# Reshaping a minibinder against a DUF47 family protein

The target is a DUF47 family protein from a Nitrososphaeria archaeon: MSFPRQRIEDIENTIMLLTQEQARKIMDVMRVLTLMIEDITNKKGENILLQKYNEILKIDEECKKLKHSTGEQIMKIGSLLQEREDFIRLISCLDKISDKAEGAAFRLLSLQKLGFHDDNIYQRLSELSDNVFVAVEKLKEAILAITLDSSVLYSKLMEIEEQEHKVDELFRKLDIMLLQSKLSVPHLLLMREITHMLEDIADKSEEITNIIKALFPQIK

The starting minibinder has 91 residues: METPEERRRRFLRILERIKKNPDTSGVRLYKGKLADLVNAVISELRKMAKEGVSKEDLFDFALLAADAFGFDYYQMMFLKEQVKRIVRENQ

Folding the sequences together gives this model.
Amino acid sequence: MSFPRQRIEDIENTIMLLTQEQARKIMDVMRVLTLMIEDITNKKGENILLQKYNEILKIDEECKKLKHSTGEQIMKIGSLLQEREDFIRLISCLDKISDKAEGAAFRLLSLQKLGFHDDNIYQRLSELSDNVFVAVEKLKEAILAITLDSSVLYSKLMEIEEQEHKVDELFRKLDIMLLQSKLSVPHLLLMREITHMLEDIADKSEEITNIIKALFPQIK
Amino acid sequence: METPEERRRRFLRILERIKKNPDTSGVRLYKGKLADLVNAVISELRKMAKEGVSKEDLFDFALLAADAFGFDYYQMMFLKEQVKRIVRENQ
């Protein structure tokens, strides 16, 4: 083996390691977000919610650092443009999941500061966020499966697509419920932004399945 | 008949037991970082294979173990090769 070939393999292995770390971090941010929504449902105090928001901010910052580190390794692959572009799309979509989760958490905290309370809405939001968490969990597992086995990878990609459909159904029901509610305009706008951000996370998870299929077309 | 979600929960319970008390059953194949955990996972993969667990489910267990214990890329590649070996040996 020549040194140039071994160095290329080391770069690809490093990209996969960093991408797997990024996937674990977006899973961590989603875990804190679902717990934050559960805390709201259980009427926990604002100091507990602020602690979870600050944790999400920290994890989101770590995700951005991982994205930048991974991007630096991707640029070392040289001028093979299609793989490089697909990897850049992958890490960008992963980072957008964390960004949407942070944005949703900020808006949840804002709603609490504005005094919004509705047990039925928050229970429906908790159901939606739990199902988005499952989609992200399956996405993390798909990214890990890239290293292990193509049939497990294909199975995980199919599960993500199925989970996105379930999220979409829950999202549409909640969105209609919000539009039929008697919420004030500020509360309605913030709540609808949160629900759209949660749906966007599931949509990004499904978009990533298509990027993975493009990067590893031998799946099946 | 075990659903995929029931199997996942069973696998996670097994991994919690391994985390608490890694039983390698004399497996000493891996010698790097977290060797006791990696070797305990290999020991469990061997038991599962003897019980007729499919190749896909063995890889799924290895995946969940790597996630649960934070195995790095090289530890995952080692597990990949061990699952392949275990499947071949049980054919």

The site is mostly helical. Target residues L144, A145, T147 and L148 form a largely nonpolar patch, bordered by charged R24, E137, K140, E141 and K156, with N13, M16, L17 and Q20 alongside. The binder meets it with helices 3 and 4, the loop between them, and R8 from helix 1.

Every structure here is a computer model, and every outcome is predicted rather than measured. Each candidate is built from, and compared with, the best design so far: the incumbent.

## 1. Y73R

Y73R is far inferior by the score. On binder helix 4, Y73 hydrogen-bonds to target N13 and rests against N13, M16 and T147. With arginine, no reliable complex emerges, perhaps because a flexible, charged chain poorly replaces the ring.

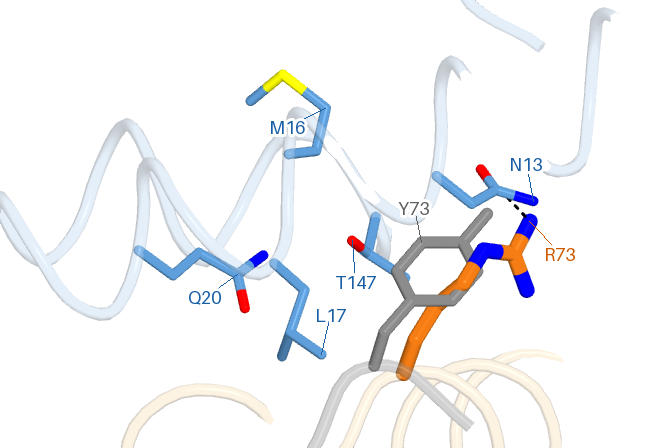
Y73R near target N13, M16 and T147, with the old side chain gray, the new one orange and target residues blue. The close-ups each come from a single predicted structure, whose polar contacts are dashed; the discussion ignores those that don't recur across predictions.

## 2. E56D + M76Y

With E56D + M76Y, computed binding drops sharply and the binder's placement becomes uncertain. E56 on binder helix 3 only grazes target S151, V152 and S155, while M76 on helix 4 nestles against target L144, T147 and L148. Tyrosine may be too bulky there, though neither change is tested alone.

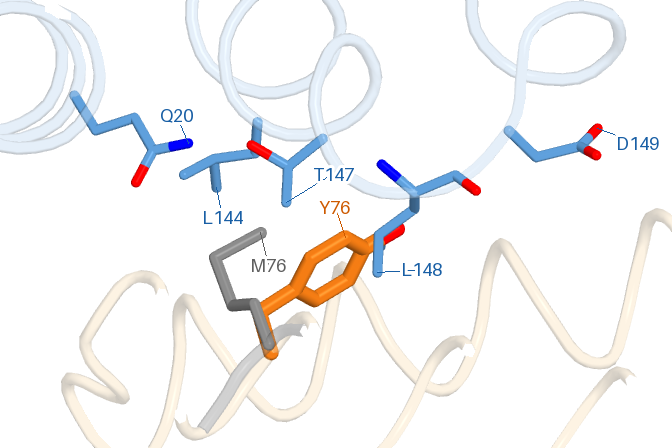
M76Y overlaid on the incumbent's pose, near target L144, T147 and L148.

## 3. R8E + F71H

The calculation strongly disfavors R8E + F71H, finding no convincing arrangement. Binder R8 forms salt bridges with target E137 and E141, which would probably repel a glutamate. The loop change may also matter, since binder F71 makes a backbone hydrogen bond to target R24.

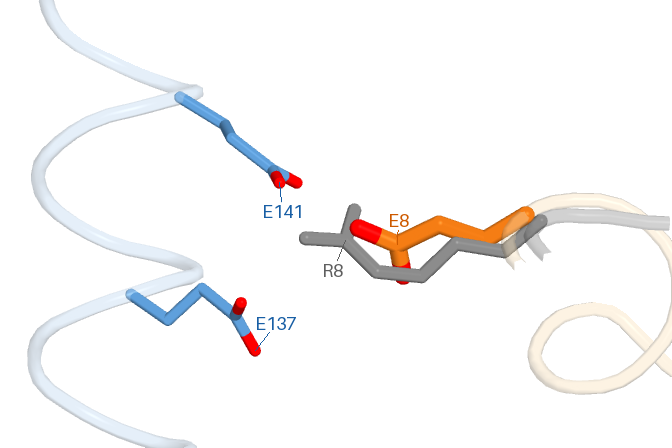
R8E overlaid on the incumbent's pose, beside target E137 and E141.

## 4. L63Q + F71G

L63Q + F71G sends computed binding far down, leaving the docking unresolved. L63 on binder helix 3 lies against target E141, L144, A145 and L148. Glutamine brings a polar amide to this mostly greasy surface, and glycine may loosen the loop that meets target R24. Either could be responsible.

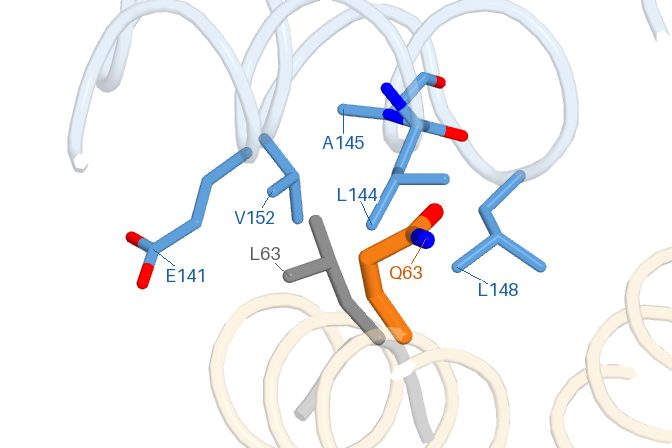
L63Q overlaid on the incumbent's pose, among target E141, L144, A145 and L148.

## 5. D72H + M77K

D72H + M77K leaves computed binding about level, and the incumbent stays. In the binder's loop, histidine settles against target L17, which aspartate only brushed. On helix 4, lysine trades methionine's contact with target T147 for a light touch on N13 and T147. The effects may be small or may cancel.

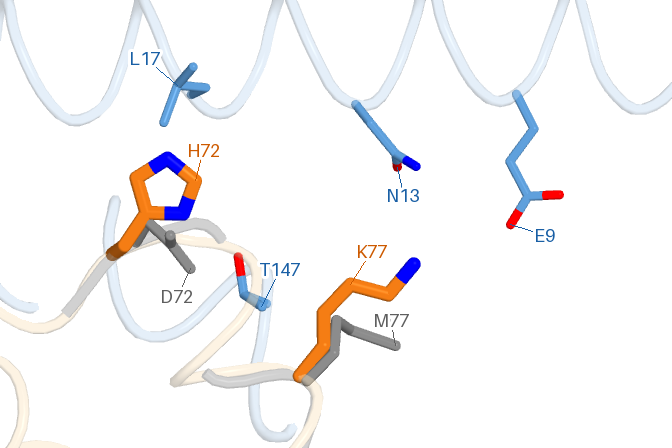
D72H + M77K with target E9, N13, L17 and T147.

## 6. D67E

D67E is heavily disfavored by the calculation. D67 on binder helix 3 forms salt bridges with target R24 and K140 and leans on L144. Glutamate keeps the charge, yet the modeled complex becomes unreliable, suggesting little room for a longer side chain.

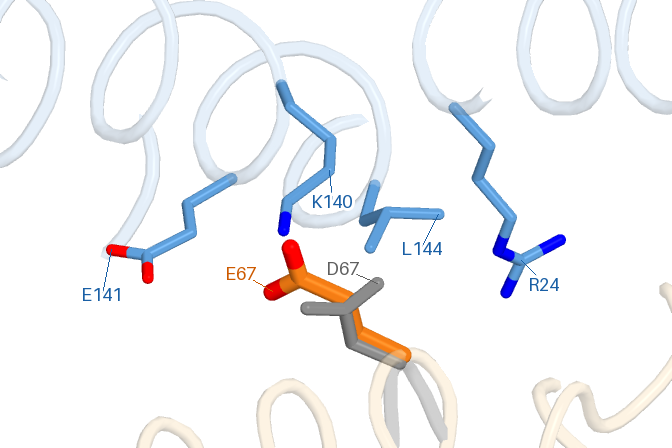
D67E overlaid on the incumbent's pose, near target R24, K140 and L144.

## 7. M76I

M76I is far superior by the score and becomes the incumbent. Isoleucine touches target L144, T147 and L148, just as methionine did, but its stiffer, branched shape may fit this patch more snugly. New contacts elsewhere suggest a better-seated binder: its L63 reaches target K156, its Y73 target Q20, and its Y74 target L17.

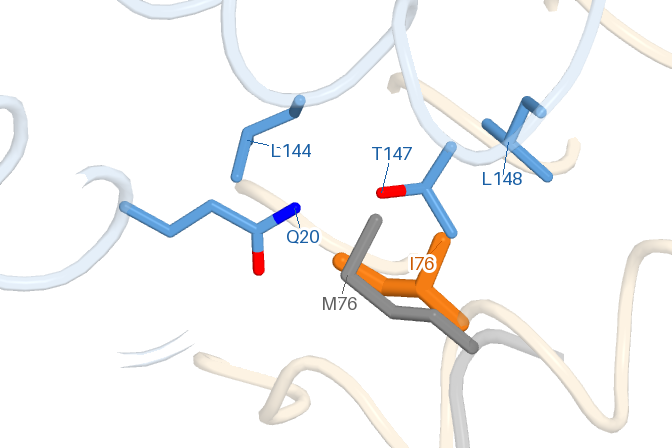
M76I against target L144, T147 and L148.

## 8. K80Y

Computed binding falls steeply with K80Y. K80 on binder helix 4 lies along target L148, presumably using its flexible hydrocarbon stem. Tyrosine yields no trustworthy complex, possibly because a rigid ring cannot fit the same space.

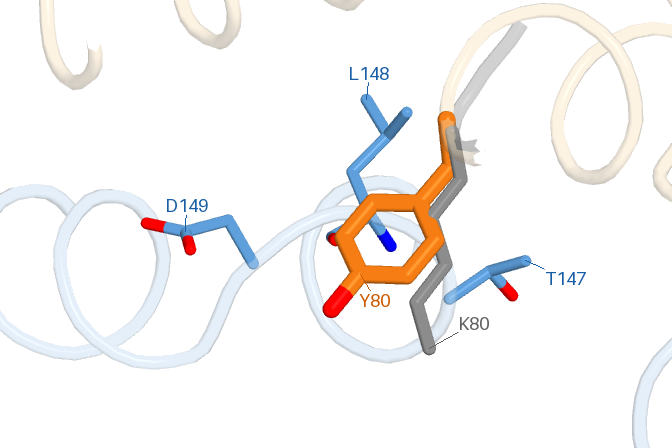
K80Y overlaid on the incumbent's pose, by target T147, L148 and D149.

## 9. E56R + Y73F

The calculation favors E56R + Y73F, and both changes join M76I in the incumbent. Phenylalanine gives up the hydrogen bond to target N13, keeps the ring against N13, M16, L17, Q20 and T147, and gains a backbone hydrogen bond to Q20. The hydroxyl thus looks dispensable. Binder R56, like the glutamate before it, only skims target S151 and V152, but the gain cannot be assigned to either change alone.

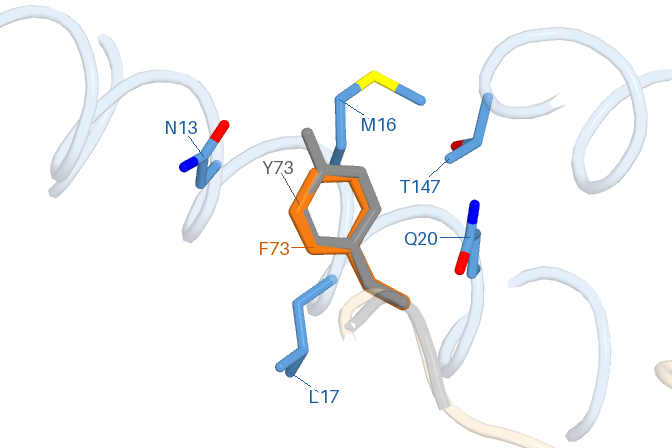
Y73F among target N13, M16, L17, Q20 and T147.

## 10. D67E + F71E

By the score, D67E + F71E is greatly inferior, with no dependable docking. Both binder positions engage target R24, through a salt bridge and a backbone hydrogen bond respectively. Extra negative charge might seem to suit that arginine, but D67E was already costly alone and may explain this loss too.

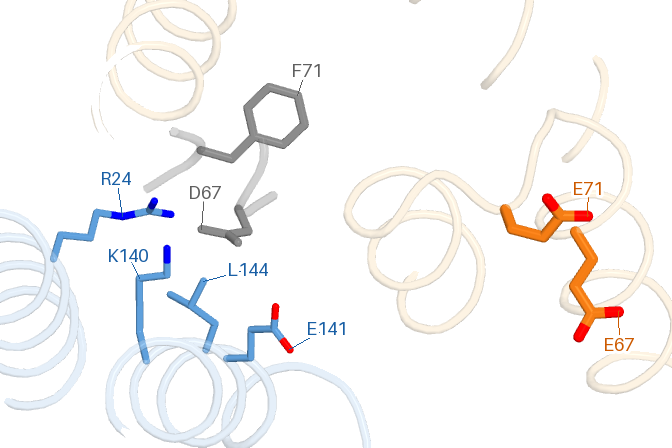
D67E + F71E overlaid on the incumbent's pose, near target R24, K140 and E141.

## 11. F73M

F73M lowers computed binding substantially. Methionine still reaches target N13 and L17 but loses M16, Q20 and T147. Elsewhere, binder A62 leaves target L148, binder Y74 leaves target N13, and binder A66 loses its backbone hydrogen bond to target R24. A broad ring seems to brace the interface in a way that a nonpolar chain does not.

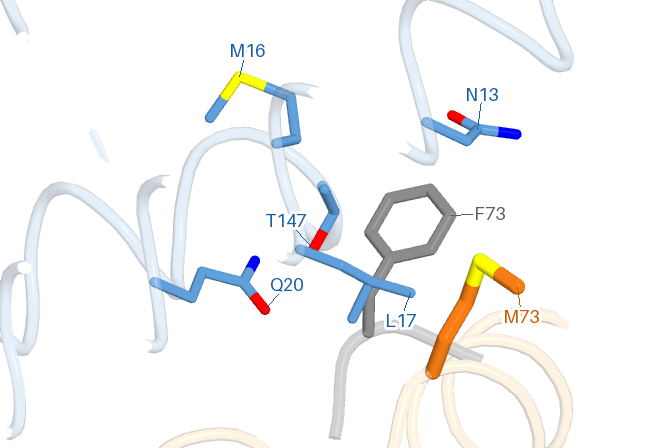
F73M among target N13, M16, L17, Q20 and T147.

## 12. L63I

L63I is strongly disfavored by the calculation. Binder L63 fits among target E141, L144, A145, L148 and K156, whereas its isomer leaves the binder without a credible placement. Isoleucine is similarly greasy but branches nearer the backbone, so shape probably matters here.

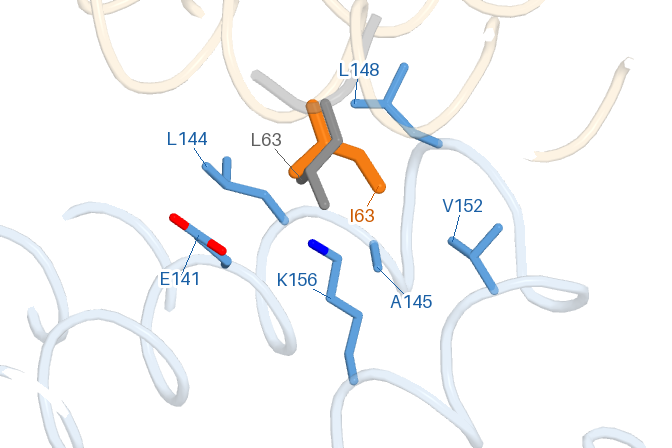
L63I with target E141, L144, A145, L148 and K156.

## 13. F59L + Y74E

F59L + Y74E proves markedly inferior by the score. F59 on binder helix 3 covers target L148 and D149, and Y74 on helix 4 meets target N13 and L17. In the candidate, the binder shifts: its L59 just brushes target L35 and its E74 finds no lasting partner. Binder A66 and D67 lose their bonds to target R24, and binder F73 leaves target M16. One or both lost rings may help set the orientation.

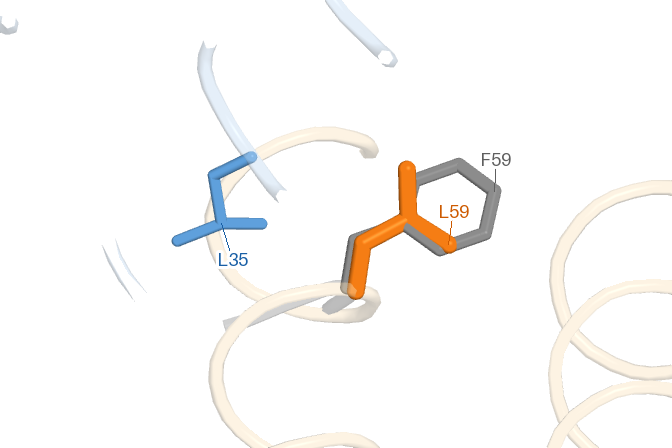
F59L near target L35, with the old binder overlaid on the new pose.

## 14. R56L + A62F

Computed binding goes far down with R56L + A62F, and no clear binding mode remains. On binder helix 3, R56 only grazes target S151 and V152, while little A62 sits against target L148. A phenyl ring could crowd that contact, though losing an exposed charge may also contribute.

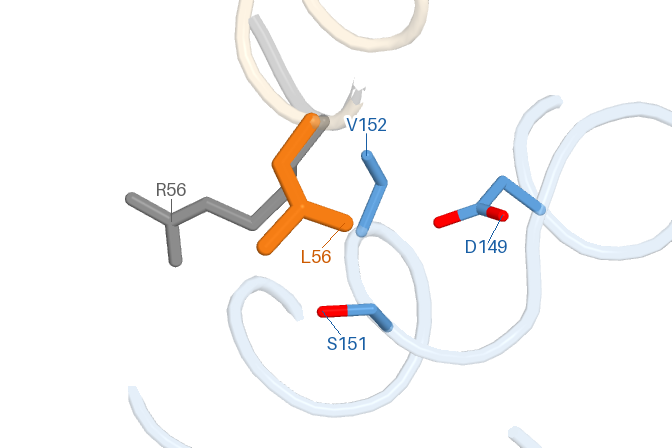
R56L overlaid on the incumbent's pose, near target D149, S151 and V152.

## 15. D67S + K80R

D67S + K80R is superior by the score, and both changes are carried forward. Serine exchanges the salt bridges to target R24 and K140 for a hydrogen bond to K140, and removes a negative charge near target E141. Arginine keeps the contact with target L148 and adds a hydrogen bond to the backbone of T147. Reduced repulsion, the added bond or both could account for the gain.

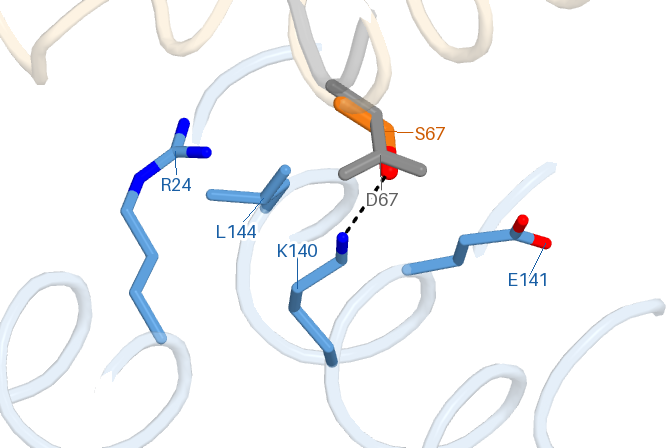
D67S beside target R24, K140, E141 and L144.

## 16. R8Y + R80L

The calculation heavily disfavors R8Y + R80L and cannot place the binder with any certainty. Tyrosine cannot reproduce binder R8's salt bridge to target E141, nor can leucine's side chain hydrogen-bond to the backbone of target T147. Either loss could matter.

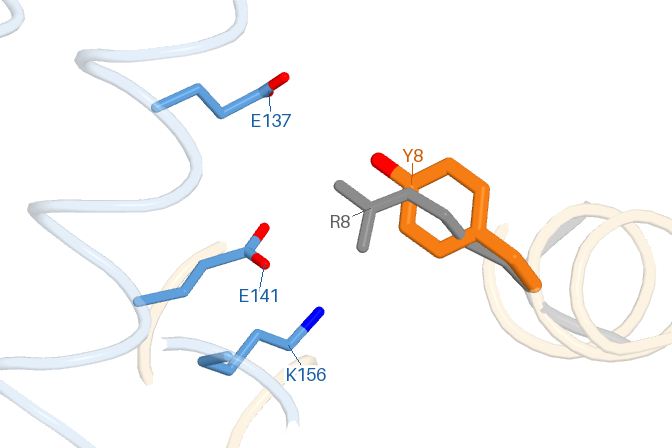
R8Y overlaid on the incumbent's pose, near target E137, E141 and K156.

## 17. M77T

With M77T, computed binding is essentially unchanged, so the incumbent keeps methionine. Both side chains make only glancing contact with target T147, suggesting that this helix 4 position contributes little.

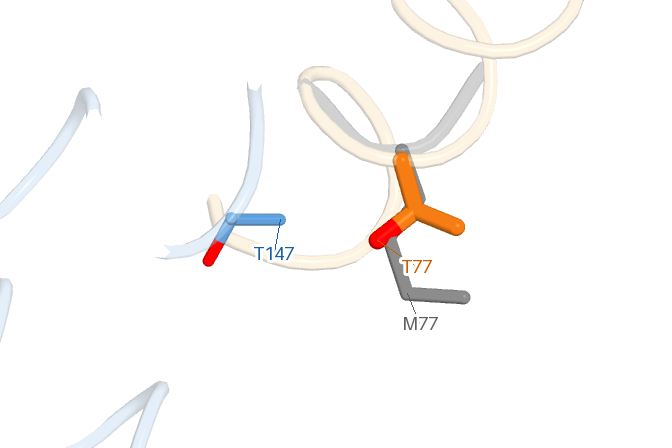
M77T beside target T147.

## What this target wants from a binder

The best design is candidate 15, which carries E56R + D67S + Y73F + M76I + K80R. It is far superior to the start by the score, and its interface is modeled with confidence.

Its sequence is: METPEERRRRFLRILERIKKNPDTSGVRLYKGKLADLVNAVISELRKMAKEGVSKRDLFDFALLAASAFGFDFYQIMFLREQVKRIVRENQ

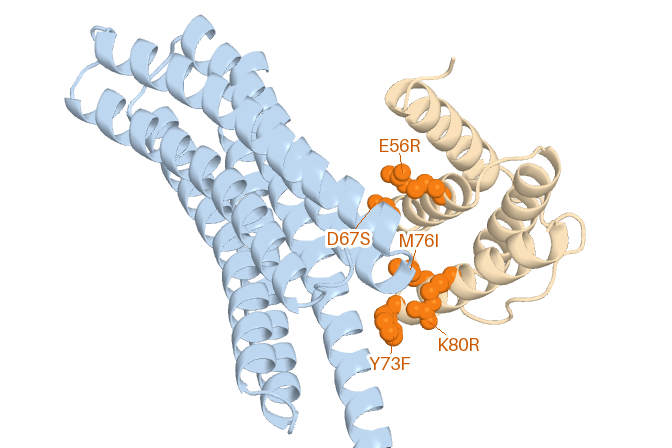
The final complex, with the target pale blue, the binder pale orange and side chains that differ from the start as orange spheres.

The predictions favor closely fitted nonpolar side chains over the patch around target L144 and L148: leucine at binder position 63 and isoleucine at 76, flanked by F59 and A62. M76I is the only gain traced to a single change. At binder position 73 they favor an aromatic ring spanning target N13, M16, L17, Q20 and T147, with binder Y74 alongside on target L17.

Around this core, the favored design uses polar contacts. Binder R8 pairs with target E141, while its small S67, its R80 and, in the final model, its R56 hydrogen-bond to target K140, the T147 backbone and S155, respectively. Binder A66 and F71 hold target R24 through backbone hydrogen bonds. Binder position 77 appears tolerant.

On the binder, the predictions argue against glutamate at 67, isoleucine at 63, arginine or methionine at 73, and tyrosine at 80. Paired changes also caution, less firmly, against replacing R8, removing the rings at 59 and 74, or adding rings at 62 or 76.